Target, the bacterial hydrogenase maturation factor HypA: MHEFSIADAIVRATQEVVQTNGGGKVNQIHLRIGELRQVVPDALLFAFDILKQDTPLSEASLQWETVPAQVRCKVCGNEYRPKDVFWECPSCGAMGAEVVAGEELEIVAITLMEGSDGD

Starting design, an 85-residue minibinder: NARDNILEVLDEALDEAMEHGKDGRAKISLVLEDDDGNEYEIDFTFRIYLDDDGRPVGLTFDDDDDDFDFADYDAVEVDAEFEFQ

Computed backbone of the complex, before any changes:
């Protein structure tokens, strides 16, 4: 599990975006996270809550969409959704595939708080 | 840098605590090096707390870290010991 490392990357990338766009407090961060990242939601939220302290993200929330895993058989080229870690092709029975989708870790949008908190 | 090493220990501690379903404790010993080659020995302990459903709900640090900005140093030695309640 790498939830602290993932949360740190999110916090650092968001801080850079906010700084480049003139500052402000973050309200929400919207992500796309690939299924193959095997993120545990409660662990990611826990790590984010710790790492966001004393930053412009201190009151921010995370939301994300999970991108389903998709692989392509190296033997026959069939694209399929892997059911387990073995990636046996349902078309030809071969073992061995390349990832087409499911490894994403992307910030899709960042929303800022309006200046309502006593600015 | 040493901050990345601390994140790796936190990731391992969280994984072990959730796998065992028990509160976890880690003691970290670091040897840090600055740009001039000076070395500093740092020890600290943290605890991860789980709720009754095995969800992580708390992290506490003991006051052994001397307020280093770990991003400014390289870790030339890292040792971590994990204990479960």
């Amino acid at each position: 599990m790498h939830e602290f490392s993932i949360a740190d990357a999110i916090v650092r990338a968001t801080q850079e975006v906010v700084q480049t766009n003139g500052g402000g407090k973050v309200n929400q961060i919207h992500l796309r996270i690939g299924e193959l990242r095997q993120v545990v939601p409660d662990a990611l939220l826990f790590a984010f809550d710790i790492l966001k302290q004393d930053t412009p993200l201190s009151e921010a929330s995370l939301q994300w969409e999970t991108v389903p895993a998709q692989v392509r058989c190296k033997v026959c080229g069939n694209e399929y959704r892997p059911k387990d870690v073995f990636w046996e092709c349902p078309s030809c029975g071969a073992m061995g595939a390349e990832v087409v989708a499911g490894e994403e870790l992307e910030i899709v949008a960042i929303t800022l708080m309006e200046g309502s908190d006593g600015d | 840098n040493a901050r990345d090493n601390i994140l790796e220990v936190l990731d391992e501690a969280l994984d072990e605590a959730m796998e065992h379903g028990k509160d976890g404790r880690a003691k970290i010993s670091l040897v840090l090096e600055d740009d001039d080659g000076n070395e500093y020995e740092i020890d600290f302990t943290f605890r991860i707390y789980l709720d009754d459903d095995g969800r992580p709900v708390g992290l506490t640090f003991d006051d052994d870290d001397d307020d280093f900005d770990f991003a400014d140093y390289d870790a030339v030695e890292v040792d971590a010991e994990f204990e479960f309640q």

The site on HypA comprises Glu3, Phe4, Ser5, Asp8, Arg12, Asp42, Ala43, Phe46, Ile50 and Leu51 in helices, and Met1, His2 and Val40 in loops. The binder meets it with its first helix, a loop and its third strand. All structures and binding effects here are computed predictions, and none is measured. Residues belong to the binder unless identified as the target's.

How would Leu7Lys/Met18Tyr/Gly58Tyr change the starting design's engagement with the target? Predicted engagement weakens greatly, and no reliable complex emerges. In the first helix, Leu7 rests against the target's Asp8 and Leu51, and Met18 against its Ala43, while Gly58 in the third strand grazes its Phe46. A charge replacing leucine, or either bulky ring, could disturb this fit.

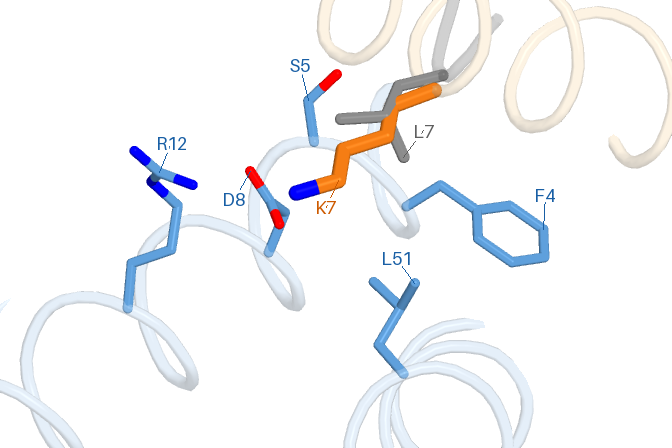
Leu7Lys laid onto the earlier pose near the target's Phe4, Asp8 and Leu51, with the old side chain gray, the new one orange and target residues blue. In every panel, a dashed line is a polar contact in that particular model; a bond that most other predictions lack is treated as absent in the text.

If Glu19Arg/Leu32Val/Ile42Val were adopted, would it be worth keeping? Not especially, as predicted binding barely changes. These positions, in the first helix and first two strands, make no lasting contact with the target before or after, which probably explains why even a charge reversal matters little.

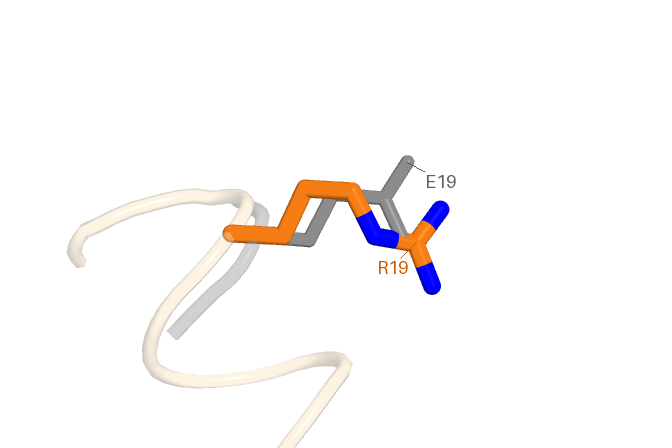
Glu19Arg, with no target residue near enough to draw.

Does Met18Ile/Ile48Val/Leu59Val retain, exceed or fall short of the binding of the best design so far? It is predicted to fall far short, with no dependable pose. Met18 lies on the target's Ala43, Leu59 in the third strand on its Ile50, and Ile48 in the second strand skims its Phe46. The replacements stay hydrophobic but are shorter, and may no longer reach.

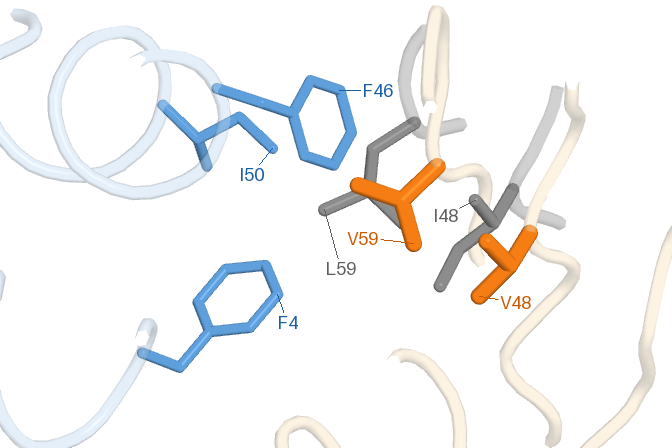
Leu59Val and Ile48Val beside the target's Phe4, Phe46 and Ile50.

What is the binding outcome of Leu14Trp/Pro56Tyr/Gly58Ile? Predicted binding is severely impaired, leaving the pose uncertain. Helical Leu14 nestles among the target's Phe4, Ala43 and Phe46, and the loop residue Pro56 sits against its Asp42 and Phe46. All three edits add bulk around that same Phe46, so crowding is a plausible cause.

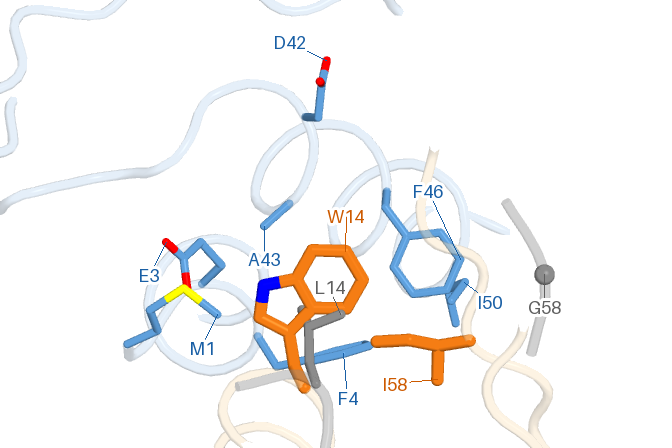
Leu14Trp and Gly58Ile laid onto the earlier pose near the target's Phe4, Ala43 and Phe46.

Is Asp15Gln/Val57Ile/Gly58Ala harmful or helpful to the complex? Neither, as the prediction is roughly neutral. In the first helix, Gln15 keeps the aspartate's contact with the target's Met1 and adds a hydrogen bond to its backbone, without evident benefit. Positions 57 and 58 still only brush the target's Phe46. The starting design remains the best so far.

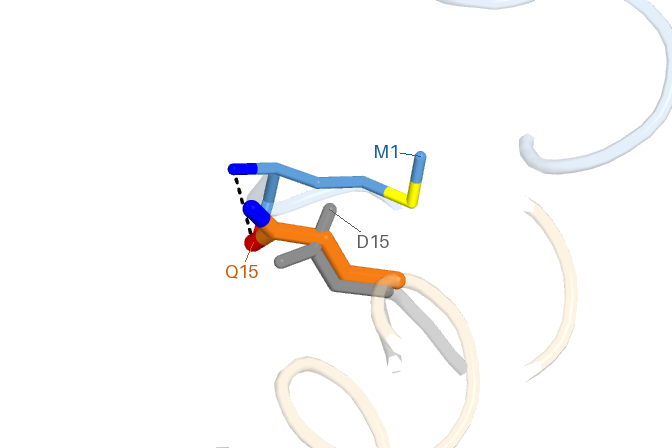
Asp15Gln next to the target's Met1.

How would Phe68Ile/Ala71Asp change engagement? Predicted engagement stays about the same. Neither loop position originally holds a steady contact. Asp71 now forms a salt bridge with the target's Arg12, and Leu7 gains contact with its Phe4. Exposed salt bridges often yield little because both charges are already well hydrated, which may apply here.

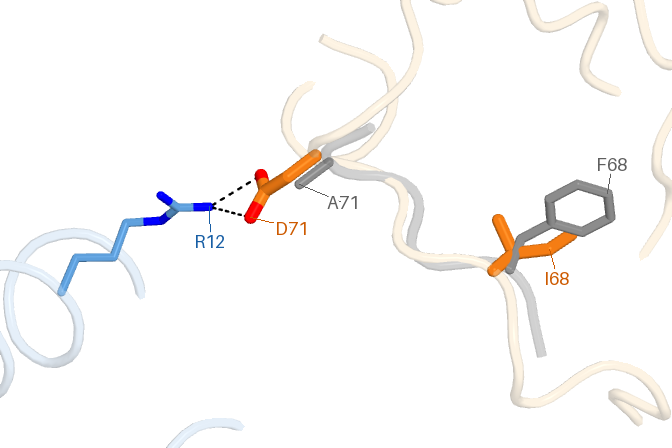
Ala71Asp and Phe68Ile with the target's Arg12.

Would Asp11Phe/Asp15Tyr be worth keeping? No, predicted binding declines steeply, and the binder finds no convincing placement. From the first helix, Asp11 lies against the target's His2 and Phe4 and hydrogen bonds to the backbone of its Glu3, Phe4 and Ser5, and to the Ser5 side chain. A carboxylate suits backbone NH groups exposed at the start of a helix, apparently despite the nearby negative Glu3. Phenylalanine cannot make these bonds, though tyrosine beside the target's Met1 may also contribute.

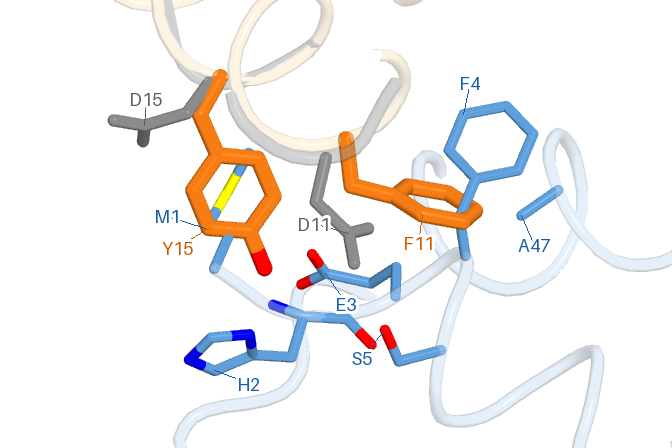
Asp11Phe and Asp15Tyr laid onto the earlier pose near the target's Met1 through Ser5.

Does Arg3Trp/Asp15Ser retain, exceed or fall short of the best design so far? Its predicted binding exceeds it, and both edits are carried forward. Arg3, early in the first helix, forms a salt bridge with the target's Asp8 but sits near its like-charged Arg12. Trp3 avoids that repulsion, hydrogen bonds to the same Asp8 and lays its ring on the target's Leu51. Ser15 keeps the contact with the target's Met1, and Leu7 gains one with its Phe4. Tryptophan offers the likelier explanation, but neither edit is tested alone.

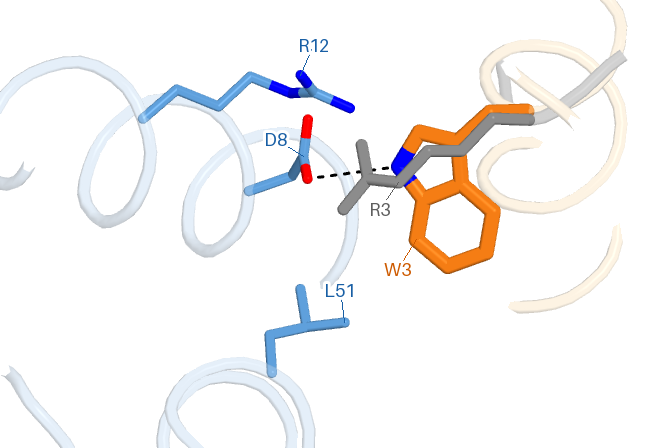
Arg3Trp among the target's Asp8, Arg12 and Leu51.

What does Pro56Arg/Val57Leu/Gly58Thr do to binding? It badly impairs predicted binding, and no trustworthy pose remains. Pro56 fits against the target's Asp42 and Phe46, while the next two residues scarcely reach that ring. Arginine could in principle pair with the aspartate, but losing proline's compact, rigid shape or enlarging its neighbours may cost more.

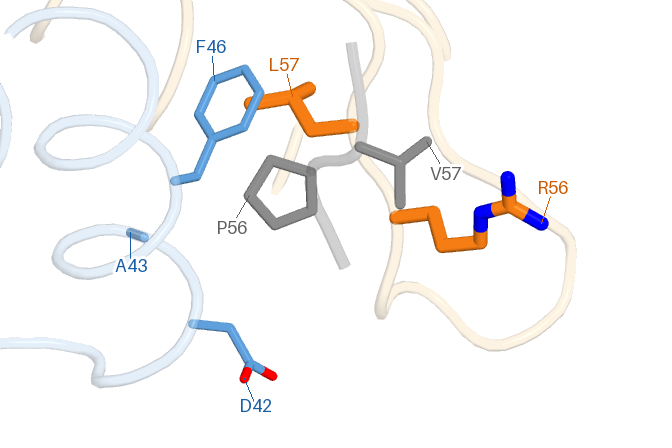
Pro56Arg and Val57Leu laid onto the earlier pose by the target's Asp42, Ala43 and Phe46.

Is Asp11Val/Gly58Val harmful or helpful? It is predicted to be very harmful, with no well-defined complex. Valine is near aspartate in size but cannot accept its hydrogen bonds from the target's Glu3, Phe4 and Ser5. A branched side chain at 58, beside the target's Phe46, may add to the damage.

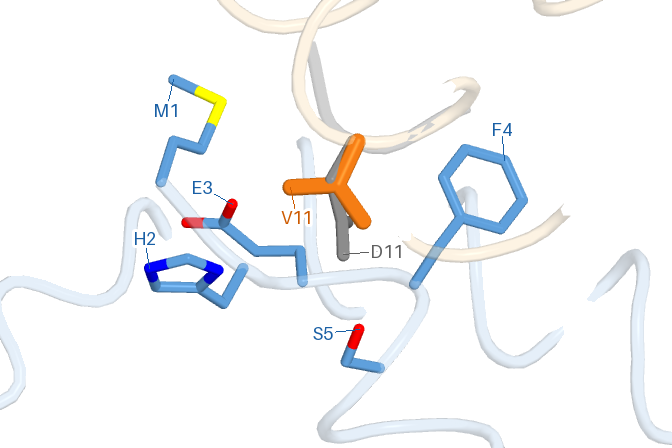
Asp11Val laid onto the earlier pose against the target's Met1 through Ser5.

How would Trp3Glu/Asp11Glu/Arg55Ile change engagement? Modelled engagement weakens sharply, and the pose becomes unreliable. Glu3 gives up tryptophan's contact with the target's Leu51 and would bring negative charge near its Asp8. Ile55 cannot form the salt bridge that the loop's Arg55 makes with the target's Asp42. Glu11 keeps the charge but may be too long for aspartate's hydrogen bonds. Any of these could be responsible.

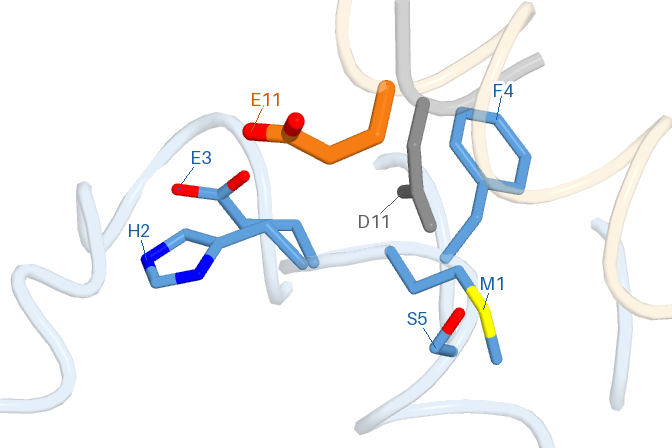
Asp11Glu beside the target's Met1 through Ser5.

If Leu7Arg/Asp11Arg/Asp23Ser were adopted, would it be worth keeping? No, predicted binding drops drastically, with no credible pose. Although the target's Glu3 and Asp8 might seem to invite arginines, Leu7 supplies nonpolar contact with its Phe4, and Asp11 accepts hydrogen bonds where arginine mainly donates them. Asp23, in a loop, has no steady contact to lose.

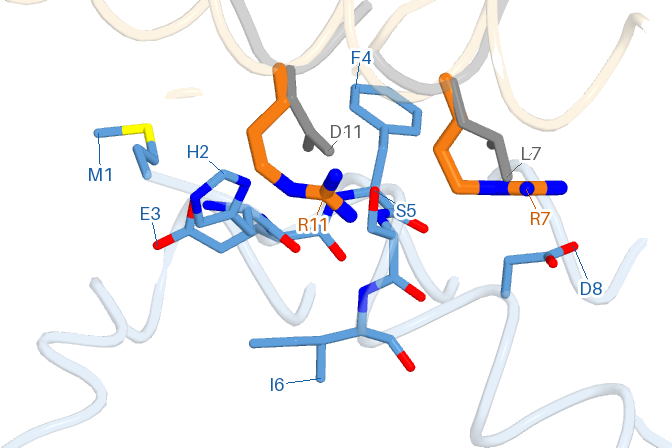
Asp11Arg and Leu7Arg laid onto the earlier pose near the target's Glu3, Phe4, Ser5 and Asp8.

Does Gly58Lys/Ala71Asp/Phe84Leu retain, exceed or fall short of the best design so far? It exceeds it in predicted binding, and these edits join Trp3 and Ser15. Asp71 again forms a salt bridge with the target's Arg12. Lys58, like glycine, only grazes the target's Phe46, and position 84 in the fourth strand stays out of contact. Since the same bridge appeared in an earlier neutral mutant, the contacts do not fully explain the gain.

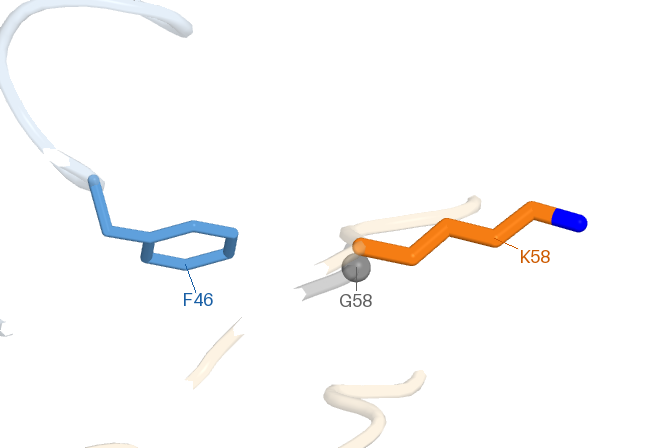
Gly58Lys near the target's Phe46.

What is the binding outcome of Pro56His/Asp71Pro? Predicted binding is greatly impaired, and the binder cannot be placed with confidence. His56 replaces the proline resting on the target's Asp42 and Phe46, while Pro71 cannot pair with its Arg12. Earlier designs dock without that bridge, which casts suspicion on position 56, though proline at 71 could also distort its loop.

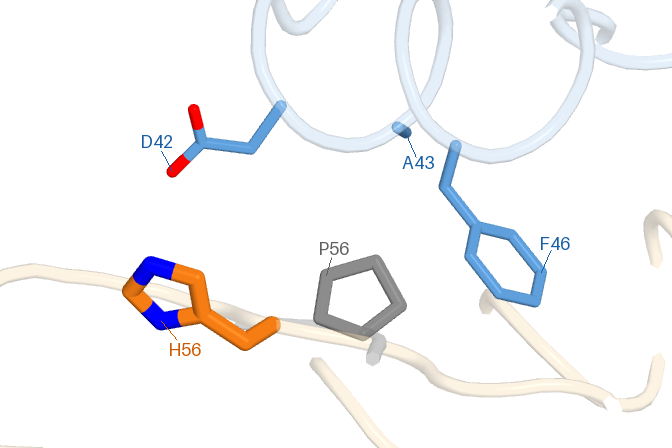
Pro56His by the target's Asp42, Ala43 and Phe46.

Is Ser15Glu/Leu32Ile/Asp72Leu harmful or helpful? It is harmful in the prediction, though less than the previous mutant. Glu15 loses serine's contact with the target's Met1. Positions 32 and 72 stay off the interface, but Asp71 loses its bridge to the target's Arg12, perhaps because its loop neighbour changes. New contact between Ile48 and the target's Phe46 apparently does not compensate.

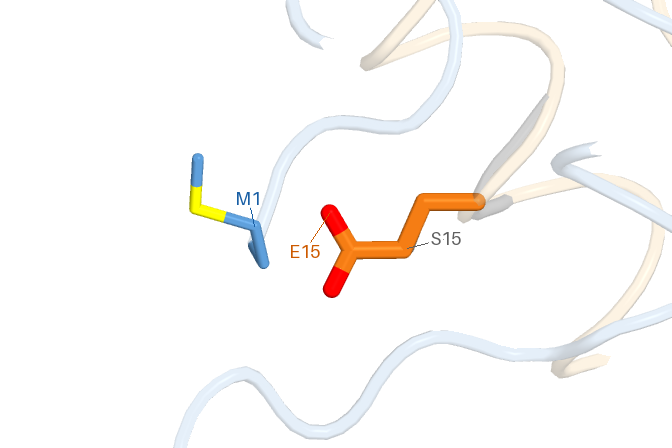
Ser15Glu with the target's Met1.

How would Ser15Tyr/Lys58Tyr/Leu59Arg change engagement? Predicted engagement weakens greatly. Tyr15 loses touch with the target's Met1, and Arg59 gives up leucine's hold on its Phe46 and Ile50. Tyr58 now lies against those two residues, Leu7 reaches the target's Leu51, and the binder's own Phe46 meets the target's Ile50. These gains seem unable to offset the losses, which include trading leucine for a charge beside a hydrophobic patch.

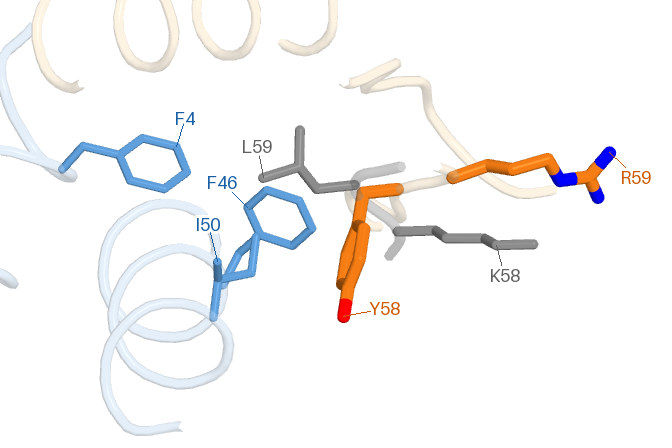
Lys58Tyr and Leu59Arg near the target's Phe4, Phe46 and Ile50.

The best design overall, with a confidently modelled interface and better predicted binding than the start, carries Arg3Trp/Asp15Ser/Gly58Lys/Ala71Asp/Phe84Leu: NAWDNILEVLDEALSEAMEHGKDGRAKISLVLEDDDGNEYEIDFTFRIYLDDDGRPVKLTFDDDDDDFDFDDYDAVEVDAEFELQ

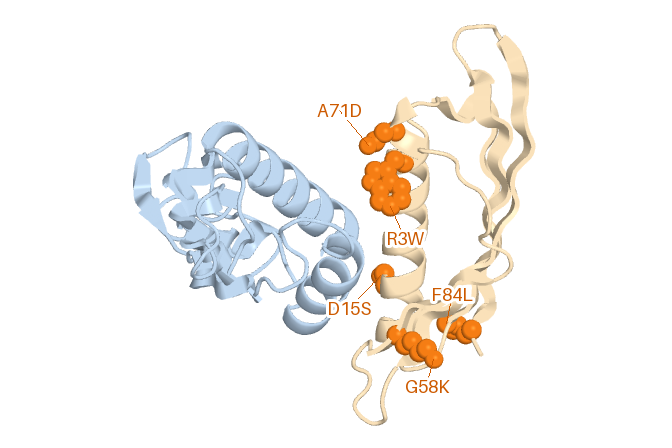
The final complex, with the target pale blue, the binder pale orange and side chains that differ from the start as orange spheres.

Because every mutant combines edits, the preferences at single positions are inferences. The predictions favor nonpolar side chains over the target's Phe4, Ala43, Phe46 and Ile50, supplied by Leu7, Leu10, Leu14, Met18, Pro56 and Leu59. They favor Asp11 as a hydrogen bond acceptor for the target's Glu3 through Ser5, and every mutant replacing it or Pro56 fares far worse. Around the edges, they favor Trp3 by the target's Asp8 and Leu51, a small polar residue at 15 by its Met1, Arg55 opposite its Asp42, and possibly Asp71 opposite its Arg12. Position 58 accommodates glycine, alanine or lysine, whereas branched or aromatic residues there appear only in poorly performing mutants. The predictions argue against charges at 7 or 59, tyrosine or glutamate at 15, and enlarging or shortening the side chains that already fit the hydrophobic patch.